# Design review: an antibody Fv against a HORMA domain-containing protein

The target is a HORMA domain-containing protein from Gammaproteobacteria.

Target sequence: MANRVIGQLRALAAKVATLFAELCEFQQRIWVVSIIKDAYTDTFIVNEGSFEVPMQWMHRKGYSAEMLARVDAMARSQVVQLEFGGQRHRLMRVK

Starting Fv, numbered sequentially along each chain: VH: QVQLVQSGAEVKKPGSSVKVSCKASGYPFALYPLSWVRQAPGQGLEYLGIIKLLLDTTNYNEKFKGRVTITADKSTSTAYMELSSLRSEDTAVYYCARAVLNEENEVFTFKVWGQGTMVTVSS VL: DVVMTQSPLSLPVTLGQPASISCRSSQSLVDDDGYDELYWFQQRPGQSPRRLIYEASNRASGVPDRFSGSGSGTDFTLKISRVEAEDVGVYYCMQSVQTPPTFGQGTKLEIK

The predicted pose of the binder on its target:
């Protein structure tokens, strides 16, 4: 009786959570990142939707709380330059 | 919902080729890389290669280089894997999987898998 | 290629009891950022693989908390605190510190 209704609600909640995670993945951001050291520039794409959690690439690199806040606040087409580990990180948000 | 739906089972003779399709739905196909992994009967998983759709590049496991070709048609959201010069050892279930890349554009892991396509190579 | 070795290859377990699966790599899986690039997948009978653990110890979305990953460098462990019937299947570790990514042989978990 009540257990059947509760079970149905839990199954629906699980389906909704899965759909929401997929929708959040599609809304996730893409940056073009250039790492500039001396005469070297290495450029690649960071697709947030490819990772498990938001800004995972930046967290893994050890960006400070201030750097994370600056990146999180970027609008589409905005460019941010950060000094990190003796290198310059230039990020352009493209999505 | 995100889905990867693969073409049906294939039976092939040694020396021929097979082309397996993988149709994606529920996500922006052209923004995410897609890989192919196989599993021989009763054995483990083996990586074949990847197509990086955003920049239209491919990379292959050296073991299969020269025999595997990975392509895609963005207008139909469909990826393809073609394996040539088939041998009985190529009998396996072939999976497409949406990959996660690191900053060197190399595979970290796989998030979403297709249902698999059995390819049987026998004379 | 990095060789991934799992043990045991067959793991019969009583329902409700813990299970432990070992994975060892032929070289360190620590990347330039200090992270272990070790992943665990579950493949239930007749299904495709599903992600369980990323970066050695983090559960993927939707994975029950009875699953946990640990270890670093070359020696890693997947644990299930209380095995349930739905946990039957084959478990694979995978490294992605070097191309190509490579998988362990798999560990078949069965209820005895």
């Amino acid at each position: 009786m009540a257990n059947r209704v509760i079970g149905q609600l839990r199954a629906l909640a699980a389906k909704v959570a899965t759909l929401f995670a997929e929708l959040c993945e599609f809304q996730q951001r893409i940056w073009v990142v250039s790492i500039i050291k001396d005469a070297y520039t290495d450029t690649f794409i960071v697709n947030e939707g490819s990772f498990e959690v938001p800004m995972q690439w930046m967290h893994r690199k050890g960006y400070s709380a201030e750097m994370l806040a600056r990146v999180d606040a970027m609008a589409r087409s905005q460019v941010v330059q950060l000094e990190f580990g003796g290198q310059r990180h230039r990020l352009m948000r493209v999505k | 919902q995100v889905q990867l739906v693969q073409s049906g089972a294939e039976v092939k003779k040694p020396g021929s080729s097979v082309k397996v399709s993988c149709k994606a739905s529920g996500y922006p196909f052209a923004l995410y890389p897609l890989s192919w992994v196989r599993q021989a009967p009763g054995q483990g998983l083996e990586y074949l290669g990847i197509i990086k759709l955003l920049l239209d590049t491919t990379n292959y496991n050296e073991k299969f280089k020269g025999r595997v070709t990975i392509t895609a048609d963005k207008s139909t959201s469909t990826a393809y894997m073609e394996l040539s010069s088939l041998r009985s050892e190529d009998t396996a279930v072939y999976y497409c999987a949406r990959a996660v890349l690191n900053e060197e554009n190399e595979v970290f892991t796989f998030k979403v898998w297709g249902q698999g396509t059995m390819v049987t190579v026998s004379s | 290629d990095v060789v991934m070795t799992q043990s045991p290859l067959s793991l019969p377990v009583t329902l409700g009891q813990p299970a432990s699966i070992s994975c060892r790599s032929s070289q360190s899986l620590v990347d330039d950022d200090g992270y272990d690039e070790l992943y665990w997948f579950q493949q239930r009978p007749g299904q495709s693989p599903r992600r369980l653990i990323y970066e050695a110890s983090n559960r993927a979305s939707g994975v029950p908390d009875r699953f946990s990953g640990s270890g670093s460098g070359t020696d890693f462990t997947l644990k299930i605190s209380r095995v349930e019937a739905e946990d039957v299947g084959v478990y694979y570790c995978m490294q992605s510190v070097q191309t190509p990514p490579t998988f362990g042989q798999g560990t078949k978990l069965e209820i005895k």

All structures and binding outcomes here are computed predictions, not measurements.

## Heavy CDR3 and light CDR1

The first mutant, heavy E103L, is predicted to bind more weakly than the starting Fv, which remains the parent sequence. Heavy E103 lies against target F44 and W57 and forms a salt bridge with target K61. Leucine could suit the aromatic rings but cannot pair with lysine. The lost charge may explain the result, though the mutant cannot be placed reliably on the target.

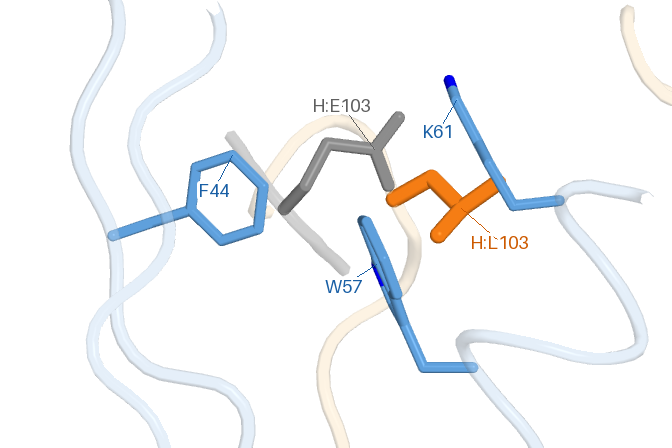
Heavy E103L is shown with the old side chain in gray, the new one in orange, and target F44, W57 and K61 in blue. In every panel, a dashed line is a polar contact in that particular model; only those that persist from model to model count as bonds in the text.

Heavy K111P/light E37G is inferior by the score and is dropped. Heavy K111 pairs with target E25 and hydrogen-bonds to the backbone of target G49 and F51, while light E37 pairs with target R60. Proline and glycine can supply none of these side-chain bonds. The modelled pose is uncertain, and either mutation could be responsible.

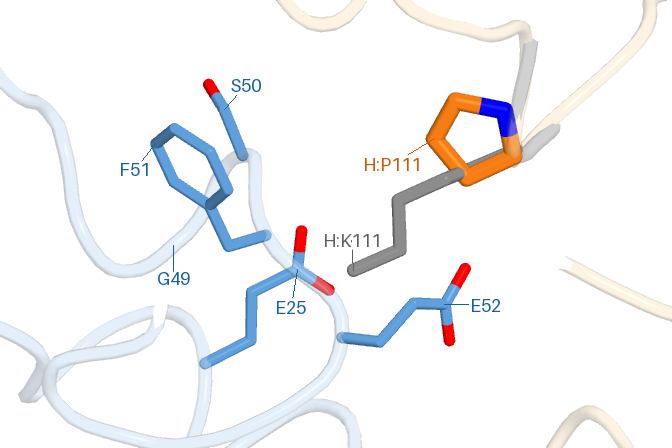
Heavy K111P is overlaid on the parent pose beside target E25, G49, S50, F51 and E52.

## Heavy CDR1 and CDR3

Heavy G26F leaves predicted binding about the same, so the parent sequence stands. The glycine only grazes target F26. The new ring reaches target T18, but heavy P28 loses its contact with target F26, and the gain and loss may cancel.

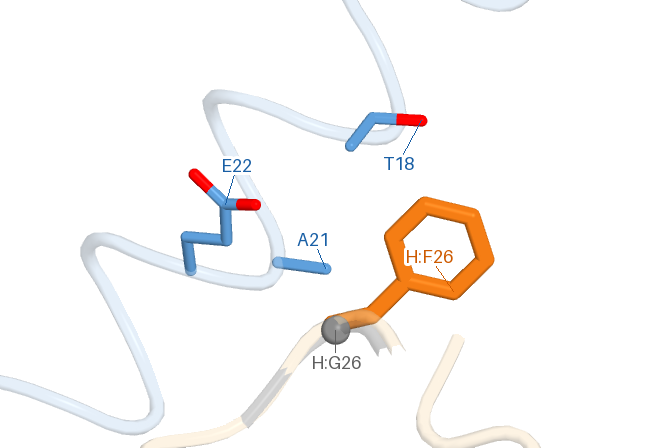
Heavy G26F is shown near target T18, A21 and E22, with the old binder overlaid on the new pose.

Heavy P28I/K111R is roughly level with the parent sequence by the score and is not kept. Isoleucine gives up proline's contact with target F26 and merely brushes target K95. Arginine lacks lysine's salt bridge to target E25 but hydrogen-bonds along the backbone of target G49, S50 and F51. Light E55 also loses its hydrogen bond to target Q56. The broader backbone bonding may offset these losses.

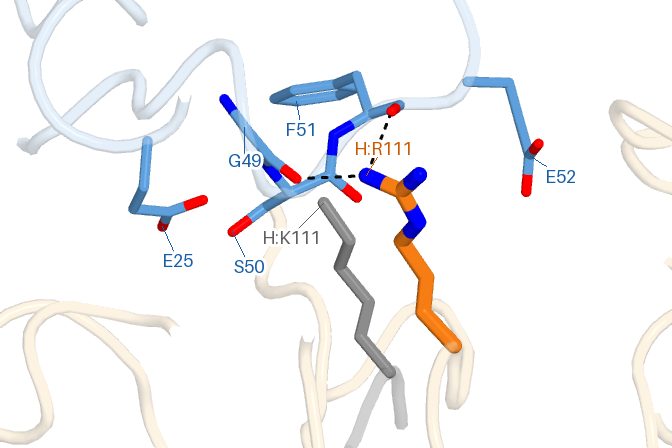
Heavy K111R appears with target E25, G49, S50, F51 and E52.

Heavy G26A/E106G is predicted to bind far more tightly and becomes the parent sequence. Direct contacts do not explain this: heavy position 26 still just skims target F26, and heavy position 106 has no lasting contact before or after.

The pose shifts, however. Heavy N102 now meets target F51, and heavy E104 gains packing against target F44 and a hydrogen bond to target W57. Heavy E103 releases target F44 and K61, and heavy L31 leaves target K95. Glycine's flexibility may let CDR3 settle differently, but neither mutation is tested alone.

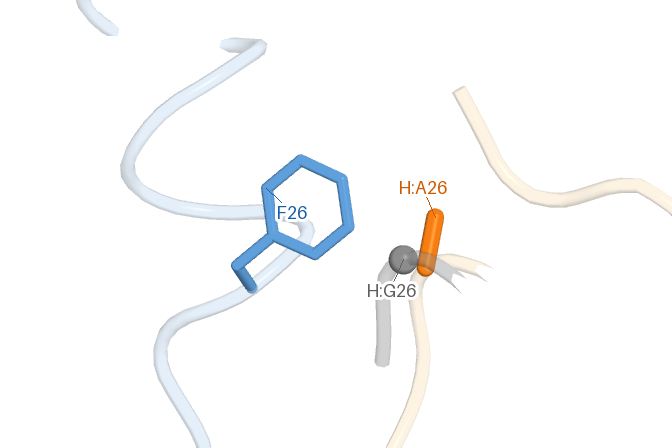
Heavy G26A is drawn beside target F26.

## Heavy CDR3 and CDR2

With heavy N102Y, the Fv is far inferior by the score, and asparagine stays. Tyrosine keeps the contact with target F51 and adds target R60, but the pose moves, and heavy E104 loses its hold on target W57 and its salt bridge to target K61. The ring may be too bulky to fit without displacing its neighbors.

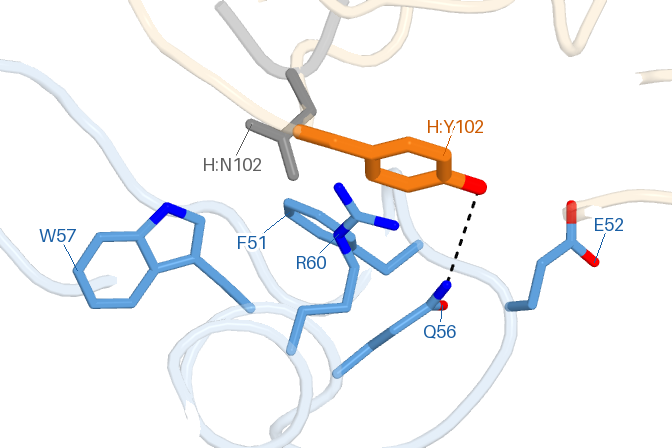
Heavy N102Y is shown among target F51, E52, Q56, W57 and R60.

Heavy L55Y is superior by the score and is carried forward. Leucine makes no consistent target contact in the parent sequence, whereas tyrosine just reaches target I45. The longer aromatic side chain may help cover that hydrophobic strand residue, although so faint a contact is a thin explanation.

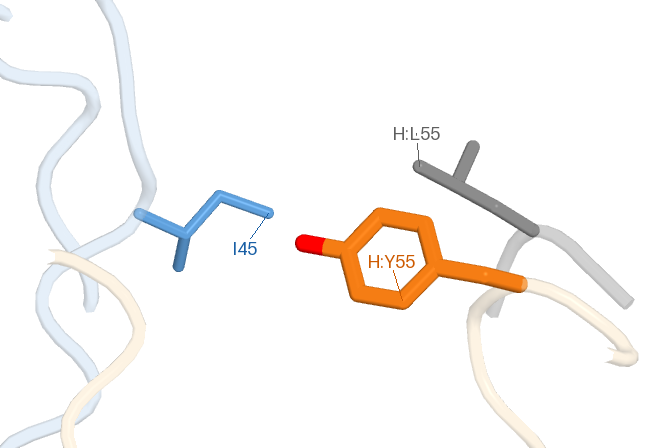
Heavy L55Y appears next to target I45.

Heavy N102D is predicted to bind far more weakly and is set aside. Aspartate rests against target F51 as asparagine does, but light D33 stops packing against target K61, and light E55 loses its hydrogen bond to target Q56. With size nearly unchanged, the likely cost is placing a charge beside an aromatic ring in an already acidic binding site.

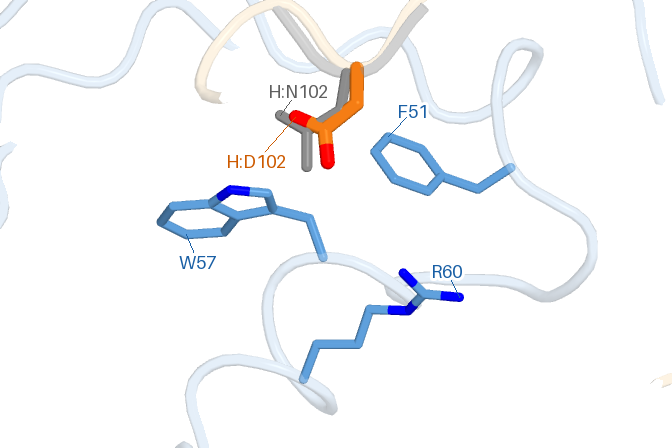
Heavy N102D is drawn with target F51, W57 and R60.

By the score, heavy E104H is far inferior, so glutamate is retained. Histidine still lies against target F44 and W57, but it loses the hydrogen bond to W57 and trades the salt bridge with target K61 for a hydrogen bond. Heavy Y32 also loses its bond to target Q28. Packing alone seems insufficient where a carboxylate can serve both the tryptophan and the lysine.

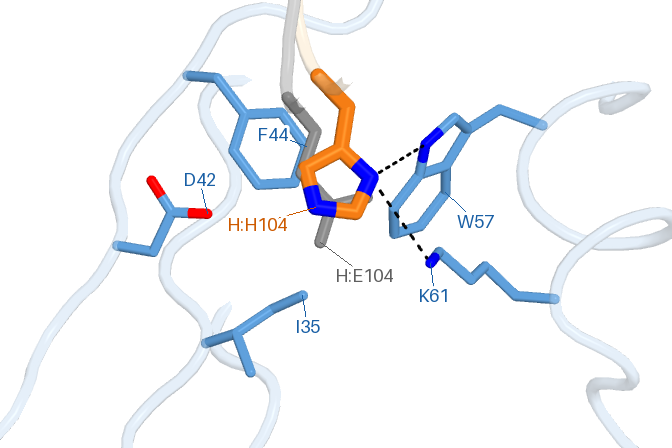
Heavy E104H is shown with target I35, D42, F44, W57 and K61.

## Light CDR1

The light D33Y/Y35D mutant is predicted to bind far more weakly and is discarded. In the parent sequence, light D33 forms salt bridges with target R60 and K61, while light Y35 leans on R60. After the swap, tyrosine only packs against K61, and aspartate hardly reaches R60. Light D31 and E37 lose their bridges to R60 too, and heavy Y32 its bond to target Q28, though heavy L31 gains contact with target I30. Net charge is unchanged, which suggests that this basic helix needs precisely placed acids.

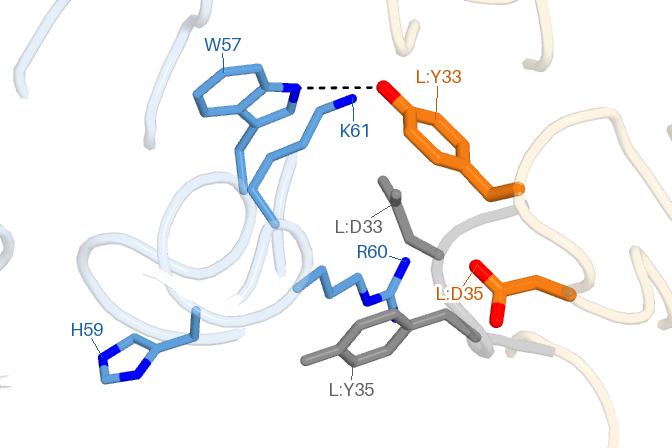
Light D33Y/Y35D appears with target W57, H59, R60 and K61.

## Heavy CDR3 and the light-chain tyrosines

Heavy N102Q is inferior by the score and is not adopted. Glutamine preserves the contact with target F51, and the backbone of heavy L101 gains a hydrogen bond to target S50, but heavy E104 no longer packs against target W57. Taken with tyrosine and aspartate, this suggests that the position suits a side chain both short and neutral.

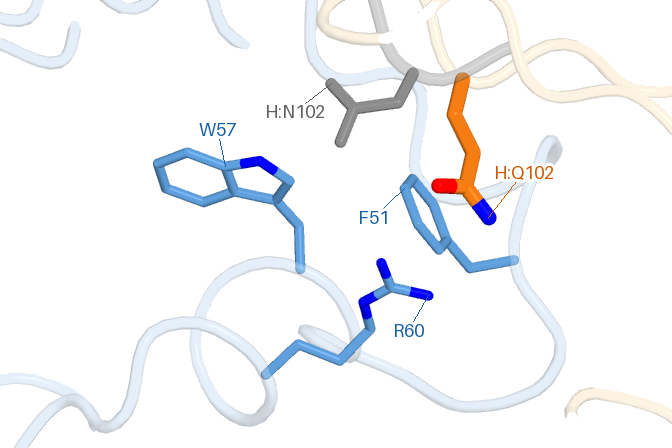
Heavy N102Q is shown near target F51, W57 and R60.

Heavy V100D is predicted to bind more tightly and joins the parent sequence. Like valine, aspartate sits against target S50. The new hydrogen bonds arise elsewhere, from heavy E103 to the backbone of target I45 and from heavy K111 to that of target G49. A small polar residue may suit the serine better and help align the loop.

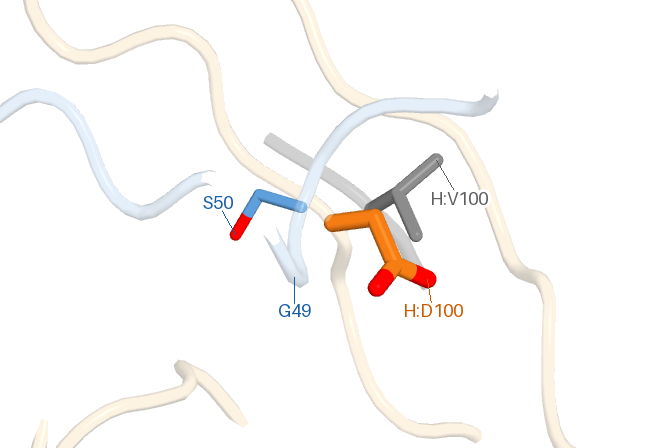
Heavy V100D is drawn beside target G49 and S50.

Heavy D100Q/light Y35D is far inferior by the score and goes no further. Both positions keep their packing and add a bond, glutamine to the backbone of target F51 and aspartate as a salt bridge to target R60. However, the backbone bonds gained with heavy V100D disappear, and heavy Y32 leaves target S50. Those losses may outweigh the additions, though the two mutations' effects cannot be separated.

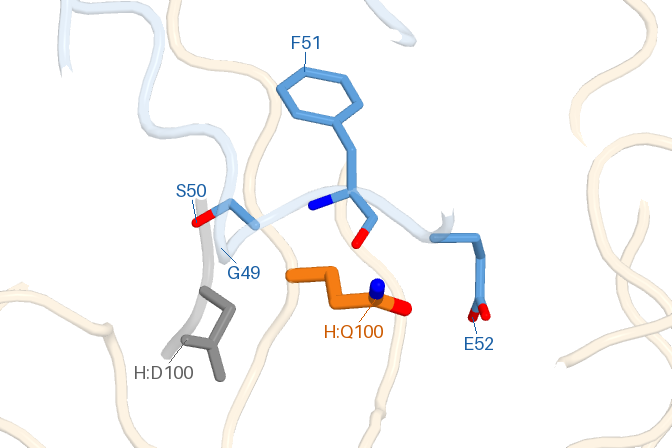
Heavy D100Q appears with target G49, S50, F51 and E52.

Far weaker binding is predicted for heavy E104V/light Y54L, and the parent sequence is unchanged. Valine retains contact with target F44 but loses glutamate's interactions with target W57 and K61. Leucine, like tyrosine, lies against target E52. Heavy E103 and K111 lose their bonds to the backbone of target I45 and F51, respectively, and light D33 loses its bridge to target R60. The missing carboxylate is a plausible cause, as with heavy E104H, but the light mutation may contribute.

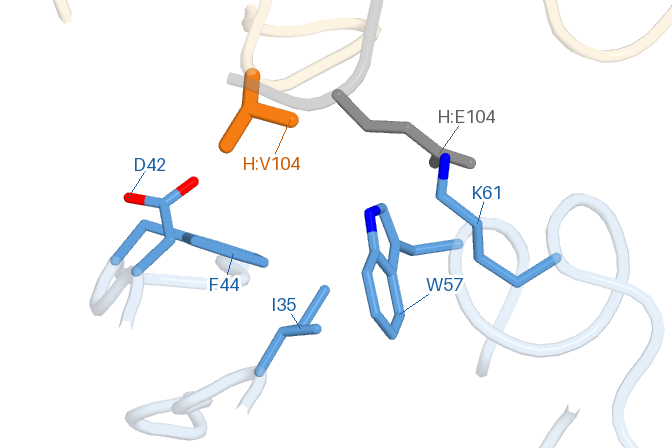
Heavy E104V is shown among target I35, D42, F44, W57 and K61.

Heavy E103R is predicted to bind far more weakly and is not kept. Glutamate rests against target I45 and hydrogen-bonds to its backbone. Arginine instead brings a positive charge near target K61, and heavy E104 loses its packing with target W57. Repulsion probably adds to the cost of removing an acid that leucine also fails to replace.

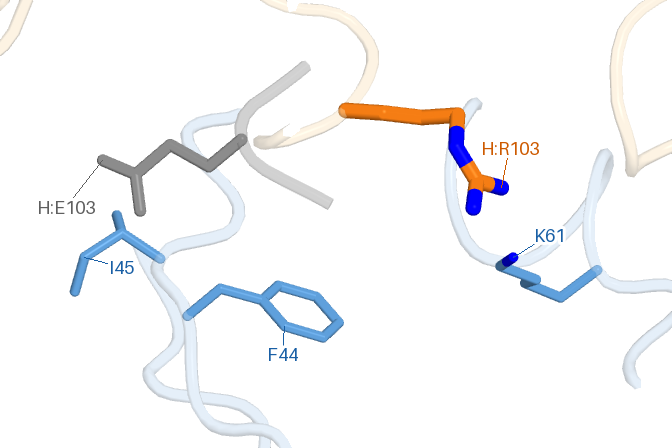
Heavy E103R is drawn with target F44, I45 and K61.

## The whole interface

The best design carries heavy G26A/L55Y/V100D/E106G and an unchanged light chain. It is predicted to bind far more tightly than the starting Fv, and its interface is modelled with confidence.

Final sequence: VH: QVQLVQSGAEVKKPGSSVKVSCKASAYPFALYPLSWVRQAPGQGLEYLGIIKLLYDTTNYNEKFKGRVTITADKSTSTAYMELSSLRSEDTAVYYCARADLNEENGVFTFKVWGQGTMVTVSS VL: DVVMTQSPLSLPVTLGQPASISCRSSQSLVDDDGYDELYWFQQRPGQSPRRLIYEASNRASGVPDRFSGSGSGTDFTLKISRVEAEDVGVYYCMQSVQTPPTFGQGTKLEIK

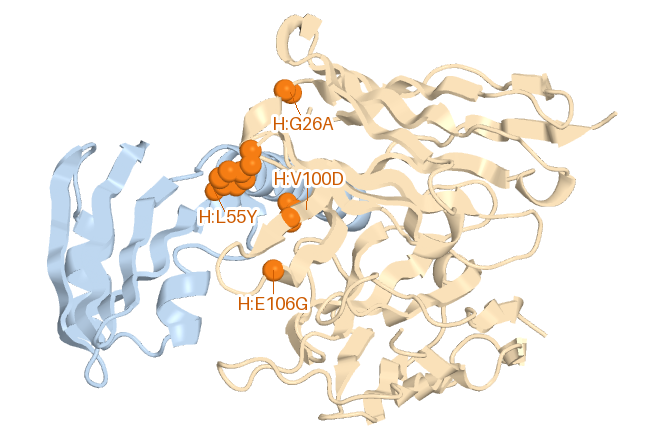
The final complex shows the target in pale blue and the binder in pale orange, with heavy G26A/L55Y/V100D/E106G as orange spheres.

The predictions favor well-placed acids around target R60 and K61: light D31, D33, E37 and E55, together with heavy E104, which also engages target F44 and W57. Light Y35 adds aromatic packing against target R60, while light R51 and Y54 meet target E52.

Along target I45 to F51, they favor glutamate at heavy 103, a short neutral amide at heavy 102, aspartate at heavy 100 and a basic hydrogen-bond donor at heavy 111. At the margins, they prefer heavy Y55 and the small pair heavy A26 and G106, despite little direct contact.

They disfavor removing the acids at heavy 103 or 104, adding bulk or negative charge at heavy 102, and swapping light D33 with Y35. A new contact is not expected to help if it unseats the salt bridges and hydrogen bonds around it.